Client: My target is a DUF3168 domain-containing protein from Bacillales: MIKTVLKYILSDQKLLSLVGYTDKNKRINSYEAFNNEDHPNIVYEVSPFLASEGTTQYRCDIRVTTKDVLLLESISNRLLFLFHKKKTGVKINETIIYSSKHAGGSGIVFYPDYEVFEQTLTFNIKAN

My starting nanobody, numbered sequentially along the chain, is: QVQLQESGGGLVQAGGSLRLSCTTSGFTSSILLLSWFRQAPGEEREFVGAIVTGRGNTYYADSVKGRFTISRDNAKNTFYLQMNSLKTEDTAVYYCAAILLDSSGNYYDLDVDYWGQGTQVTVSS

Modelled complex:
Amino acid sequence: MIKTVLKYILSDQKLLSLVGYTDKNKRINSYEAFNNEDHPNIVYEVSPFLASEGTTQYRCDIRVTTKDVLLLESISNRLLFLFHKKKTGVKINETIIYSSKHAGGSGIVFYPDYEVFEQTLTFNIKAN
Amino acid sequence: QVQLQESGGGLVQAGGSLRLSCTTSGFTSSILLLSWFRQAPGEEREFVGAIVTGRGNTYYADSVKGRFTISRDNAKNTFYLQMNSLKTEDTAVYYCAAILLDSSGNYYDLDVDYWGQGTQVTVSS
Repeated sequence: MIKTVLKYILSDQKLLSLVGYTDKNKRINSYEAFNNEDHPNIVYEVSPFLASEGTTQYRCDIRVTTKDVLLLESISNRLLFLFHKKKTGVKINETIIYSSKHAGGSGIVFYPDYEVFEQTLTFNIKAN
Repeated sequence: QVQLQESGGGLVQAGGSLRLSCTTSGFTSSILLLSWFRQAPGEEREFVGAIVTGRGNTYYADSVKGRFTISRDNAKNTFYLQMNSLKTEDTAVYYCAAILLDSSGNYYDLDVDYWGQGTQVTVSS
């Protein structure tokens, strides 16, 4: 699931442009990969939440950090657009995503020592 | 009419420097982000760097970090890409782009809205 979420994020050119992602500058990482401290930055975590016959529900937490609050809002709104879907049958590699829905998150937090804004978004994903 | 116009491209020797300019005109909405992208022949367009217009924060692709610097002159509606320590890999058409704030709050309008025509940079060995 970690690679499936990454491939889905990387399919959206607008998000890549907002973040400044390149293959040589991976500003979008899972918690399992070493995270660089450059901003803007996206770090995500995917964990199974509930397994049933033929489907698994996953919790996907996405943490966005930027040095500008308007850029943060723009990235977060784009992530909401990408992940708050009721459409079924989206196939990514060998995985079929049945649904993905916004399930919570944080407000915007400012860390003065680093001059960084942060927001976390949580999504519930049903997949095979 | 909204326009972005790049200038300052050309031929330069490896290890050399070049300064690109992008002049913006005709914008009635607030600009969130001014960006430089580049595209080599047969390659996909790649991000080079950006300046966020509010607080003036900059960020760069790793391949150019420490060598390229973006700055802005609000009085001239111009932003710049200063390119130092140029490498043959930096050969590309360079585009400037603007992403606008959506005045309605609709995130659908956060696409890169406007692109320049491009300026060629060629770095010889």

Consultant: Every structure here, and every gain, loss or tie in binding, is computed rather than measured.

Client: Binder Leu32, in CDR1, rests against target Leu70. With L32T, does the binder become less sticky?

Consultant: Yes, it is predicted to be less sticky, so the starting design remains the template, the best so far on which each substitution is made. No reliable bound structure emerges. Threonine is shorter and more polar, and probably covers Leu70 less well.

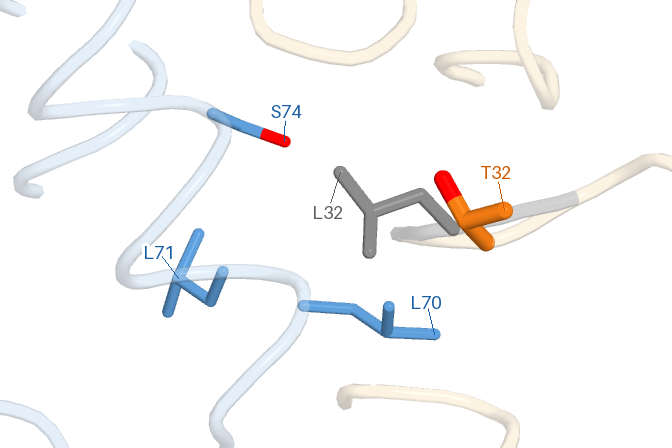
L32T is overlaid on the template's pose, with the old side chain gray, the new one orange, and target Leu70, Leu71 and Ser74 blue. Only one of the repeated predictions is pictured each time, with dashes for its possible hydrogen bonds; the text follows the consensus of the predictions, so the two can differ.

Client: Binder Val52, in CDR2, sits against target Asp68 and Leu71. Is V52K neutral for binding?

Consultant: No, it is predicted to be detrimental, and valine stays. The variant's placement is uncertain. Lysine could in principle pair with Asp68, but a long, charged chain may fit poorly beside Leu71.

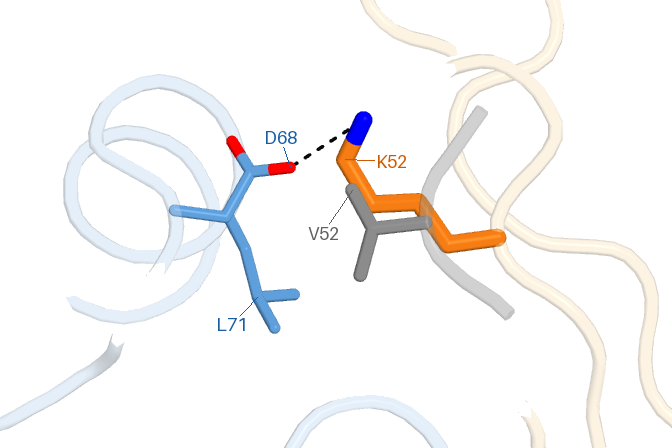
V52K is shown with target Asp68 and Leu71.

Client: Binder Gly54, also in CDR2, only grazes target Asp68. Describe the change in predicted affinity from G54S.

Consultant: Predicted affinity rises, and Ser54 joins the template. It forms a hydrogen bond with Asp68. A small hydroxyl group suits a carboxylate partner, which likely explains the gain.

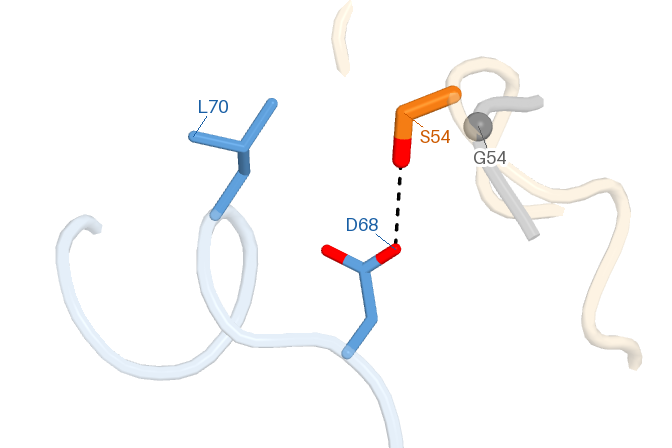
G54S is shown with target Asp68 and Leu70.

Client: Binder Tyr107, in CDR3, has no consistent target contact in this template. Does Y107K weaken or strengthen the grip?

Consultant: It greatly weakens the predicted grip, so tyrosine stays. There is no dependable pose to inspect, but the added positive charge may be unwelcome near target Arg78 and Lys85.

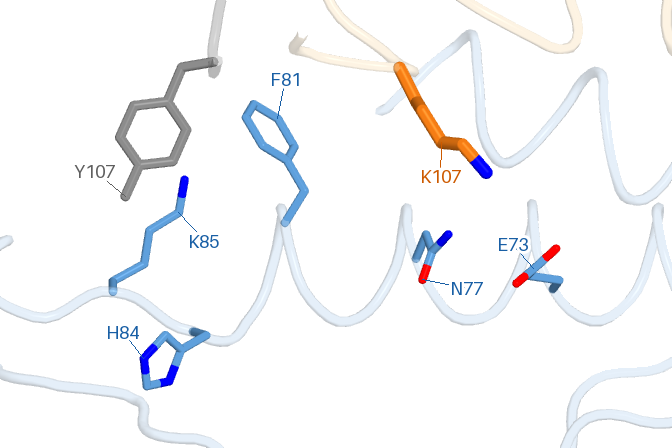
Y107K is overlaid on the template's pose near target Asn77, Phe81 and Lys85.

Client: Binder Ile99, in CDR3, lies against target Lys14 and Leu18. Is I99Q worth synthesizing for tighter binding?

Consultant: No, it is expected to bind far worse and is dropped. The complex is not modelled with confidence. A polar amide is probably a poor replacement for hydrocarbon against Leu18.

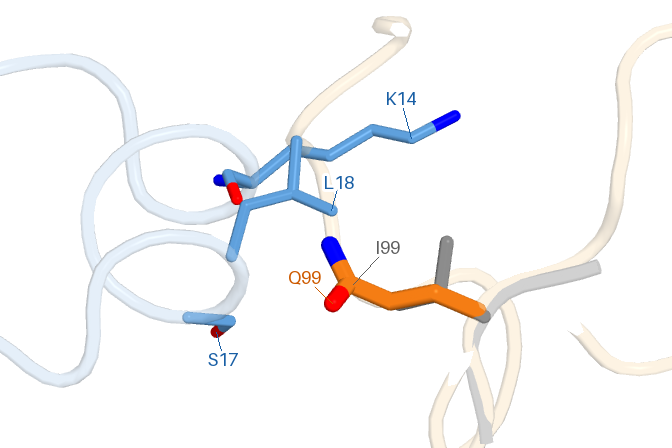
I99Q is overlaid on the template's pose beside target Lys14, Ser17 and Leu18.

Client: Binder Tyr107 still lacks a steady partner. With Y107F, does the binder become less sticky?

Consultant: No, it is predicted to be about equally sticky, and the template keeps tyrosine. Phe107 just brushes target Asn77, while binder Tyr59 and Ala61 gain contacts with target Arg27 and Asn25, respectively. The tyrosine hydroxyl seems to contribute little.

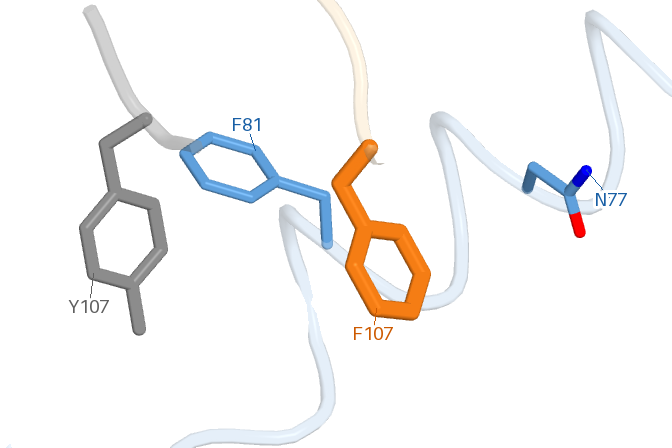
Y107F is shown near target Asn77 and Phe81, with the template overlaid on the new pose.

Client: Binder Leu33, in CDR1, leans on target Leu18. Is L33Y a neutral substitution?

Consultant: No, it is strongly detrimental in the prediction, so leucine stays. No trustworthy pose results. The larger, rigid ring may not fit where the leucines meet.

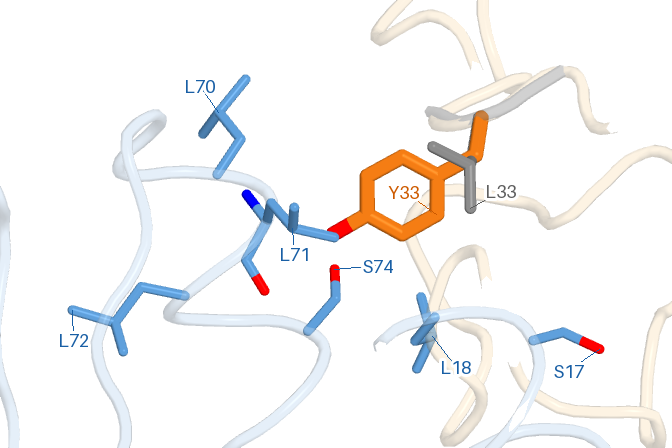
L33Y is overlaid on the template's pose near target Leu18, Leu70 and Leu71.

Client: Binder Leu110, in CDR3, touches target Phe81, and its backbone hydrogen-bonds to target Lys14 and Arg78. Describe the change in predicted affinity from L110F.

Consultant: Predicted affinity falls sharply, and the template is unchanged. The new contacts are uncertain, but phenylalanine may be too bulky for the space between these target helices.

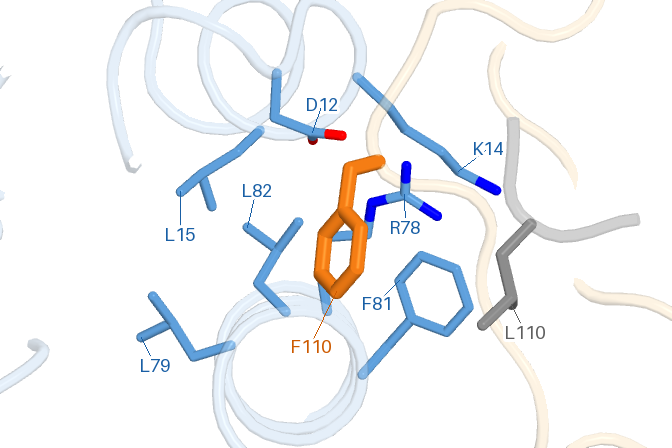
L110F is overlaid on the template's pose among target Lys14, Arg78 and Phe81.

Client: Does L110P, replacing that same leucine beside target Lys14, Arg78 and Phe81, weaken or strengthen the grip?

Consultant: It strengthens the predicted grip, so Pro110 joins Ser54 in the template. Proline only skims Lys14 and Arg78, giving up the hydrogen bonds and the Phe81 contact. Elsewhere, binder Ala61 meets target Asn25, and binder Glu44 approaches the similarly charged target Asp23. These contacts do not explain the gain. Proline may stiffen CDR3 in a useful shape.

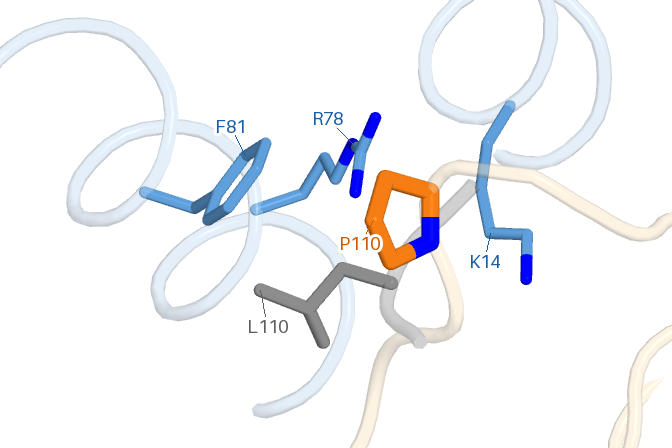
L110P is shown with target Lys14, Arg78 and Phe81.

Client: Binder Leu33 still rests on target Leu18. Is L33Q worth synthesizing for tighter binding?

Consultant: No, its predicted binding is far worse, and it is set aside. Its placement is unreliable. Glutamine is close to leucine in size, so its polarity is a plausible cause.

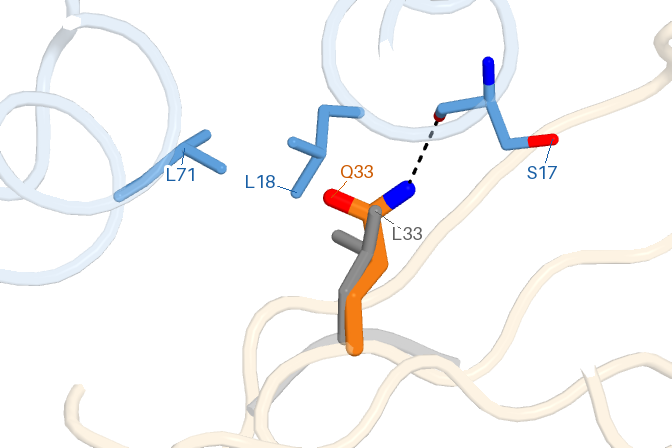
L33Q is shown with target Ser17, Leu18 and Leu71.

Client: Binder Leu32 still contacts target Leu70. With L32Y, does the binder become less sticky?

Consultant: Yes, much less sticky by prediction, so Leu32 stays. No convincing complex forms in the model. Since both smaller threonine and larger tyrosine lose, this spot seems to prefer a medium, nonpolar side chain.

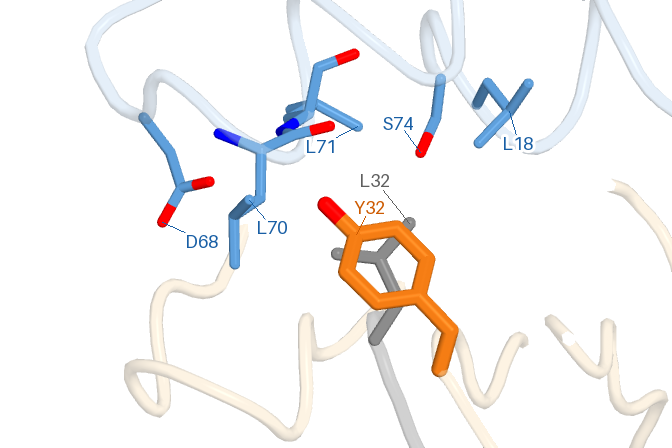
L32Y is shown with target Asp68, Leu70 and Leu71.

Client: Binder Ile99 now lies against target Ser17 and Leu18. Is I99V neutral for binding?

Consultant: No, it is predicted to be very detrimental, and isoleucine is kept. Valine hardly reaches Leu18. Binder Glu43 also loses its salt bridge to target Lys24, binder Phe47 leaves target Thr22, and binder Glu44 moves away from target Asp23. Removing a single carbon may loosen the packing enough to shift the binder.

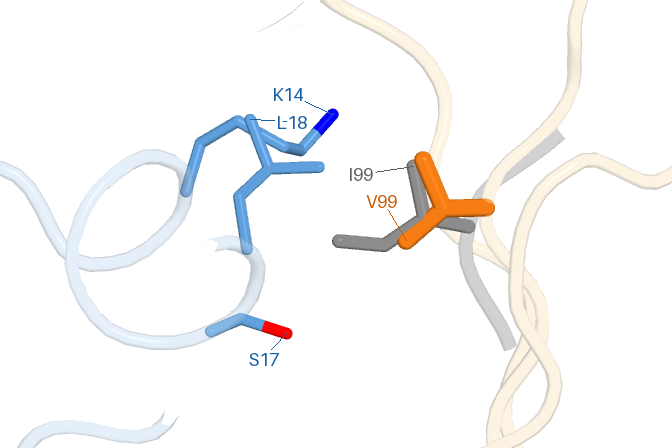
I99V is shown with target Lys14, Ser17 and Leu18.

Client: Binder Tyr59, in CDR2, hydrogen-bonds to the backbone of target Leu18 and nestles against target Pro40 and Leu71. Describe the change in predicted affinity from Y59Q.

Consultant: Predicted affinity drops steeply, so tyrosine remains. The resulting pose is doubtful. Glutamine can form hydrogen bonds, but probably cannot match the reach and broad packing surface of tyrosine.

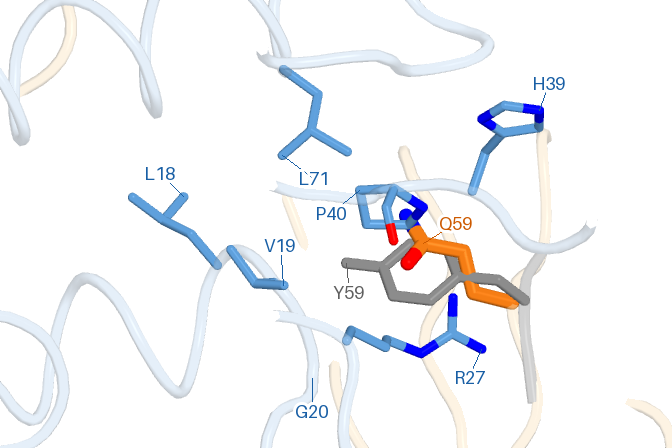
Y59Q is overlaid on the template's pose near target Leu18, Arg27, Pro40 and Leu71.

Client: Does L33I, at the binder leucine that touches target Leu18, weaken or strengthen the grip?

Consultant: It weakens the modelled grip considerably, and Leu33 is retained. The contacts cannot be read with confidence. Isoleucine is just as large and nonpolar but branches closer to the backbone, so shape appears to matter, perhaps also for the binder's own loop.

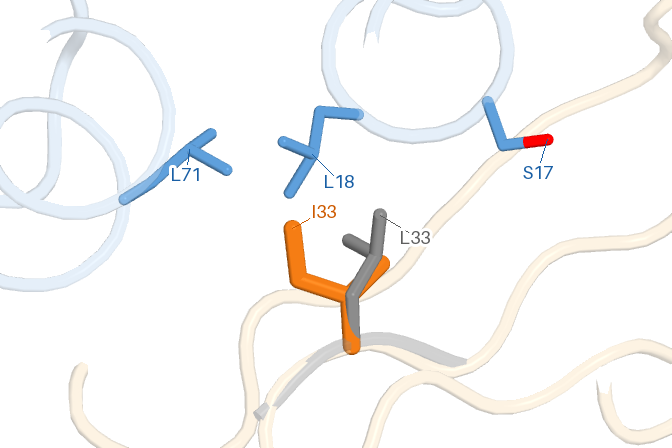
L33I is overlaid on the template's pose beside target Ser17, Leu18 and Leu71.

Client: Binder Val52 still sits against target Asp68 and Leu71. Is V52R worth synthesizing for tighter binding?

Consultant: No, it is expected to bind far worse, so valine stays. As with lysine, no secure pose appears. This position probably needs compact packing more than a charge partner for Asp68.

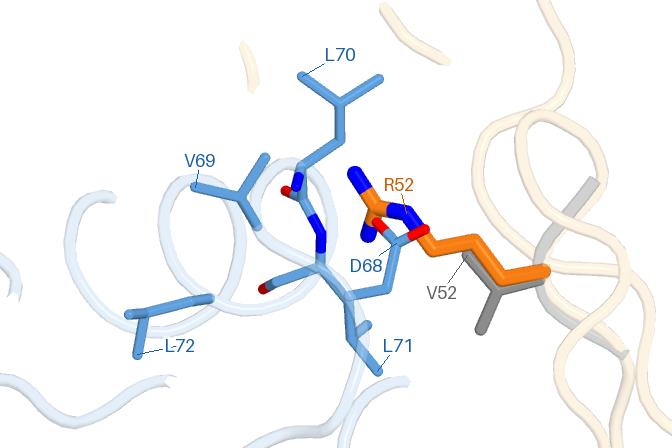
V52R is overlaid on the template's pose near target Asp68, Leu70 and Leu71.

Client: Binder Tyr107 now lightly touches target Asn77. With Y107D, does the binder become less sticky?

Consultant: No, it is predicted to be much stickier, and Asp107 joins Ser54 and Pro110 in the template. Asp107 settles against target Phe81, and more of CDR3 engages: binder Ser103 hydrogen-bonds to target Lys14, binder Asp109 forms a salt bridge with target Arg78, and binder Asp111 makes a backbone hydrogen bond to target Ser17. Meanwhile, binder Leu33, Glu43 and Glu44 draw away from target Leu18, Lys24 and Asp23, respectively.

With lysine unfavorable and phenylalanine neutral in earlier templates, negative charge plausibly helps the loop settle on this positively charged patch, although Asp107 shows no salt bridge itself.

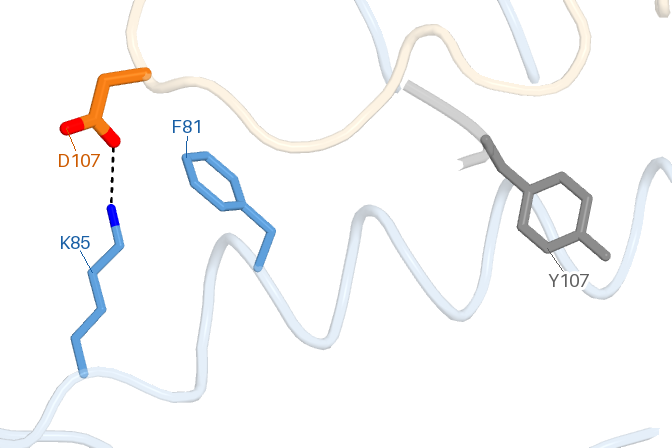
Y107D is shown near target Phe81 and Lys85, with the previous template overlaid on the new pose.

Client: Binder Ser54 hydrogen-bonds to target Asp68. Is the reversion S54G neutral in this template?

Consultant: No, it is predicted to be highly detrimental, so serine stays. Glycine makes only a glancing contact with Asp68. Binder Tyr59 loses target Arg27, and binder Asp109 loses its salt bridge to target Arg78, while binder Leu33, Glu43 and Glu44 return to their earlier neighbors. The serine's hydrogen bond may therefore help orient the whole binder.

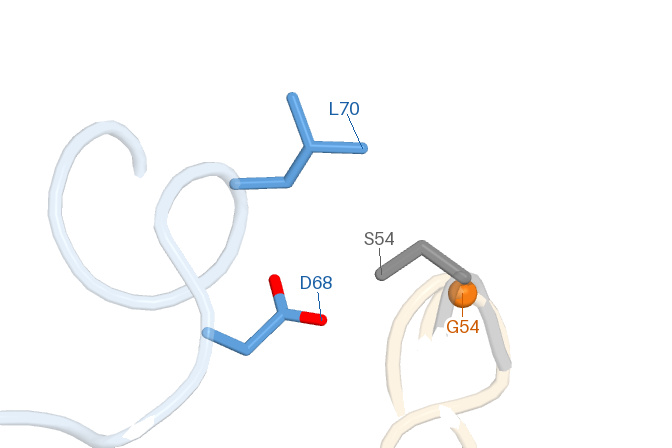
S54G is shown with target Asp68 and Leu70.

Client: Which design is best overall?

Consultant: The one carrying G54S, Y107D and L110P. Its predicted binding is far better than the starting design's, and its interface is modelled with confidence. Its sequence is: QVQLQESGGGLVQAGGSLRLSCTTSGFTSSILLLSWFRQAPGEEREFVGAIVTSRGNTYYADSVKGRFTISRDNAKNTFYLQMNSLKTEDTAVYYCAAILLDSSGNDYDPDVDYWGQGTQVTVSS

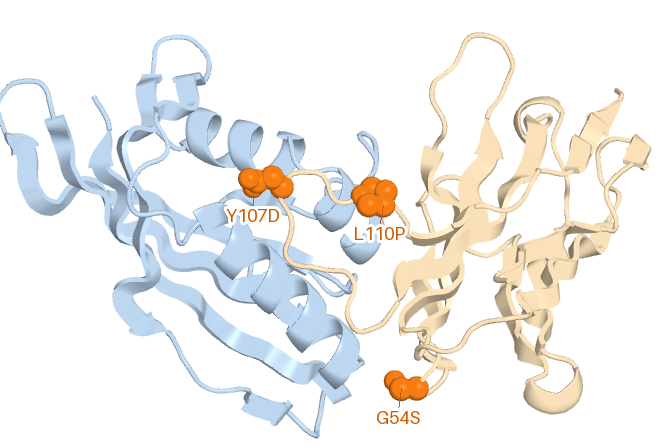
The final complex is shown with the target pale blue, the binder pale orange, and the side chains from G54S, Y107D and L110P as orange spheres.

Client: What does this target want from a binder?

Consultant: The predictions favor closely fitted hydrophobic side chains over target Leu18, Leu70 and Leu71. On the binder, that means leucine at 32, compact valine at 52, isoleucine at 99, and tyrosine at 59 for both packing and a hydrogen bond. They also favor Leu33 over every replacement tried, although its contact with target Leu18 fades in the final design.

Around that center, they favor a small hydrogen-bond donor at binder position 54 facing target Asp68, aspartate at 107 and proline at 110. In the resulting model, binder Asp109 and Asp113 form salt bridges with target Arg78 and Lys14, respectively, though neither position is tested by substitution.

They disfavor positive charge at binder positions 52 and 107, aromatic bulk at 32, 33 and 110, and polar replacements at 32, 33, 59 and 99. Even I99V and L33I carry large predicted losses, so the hydrophobic positions appear to need a matching shape as well as nonpolar chemistry.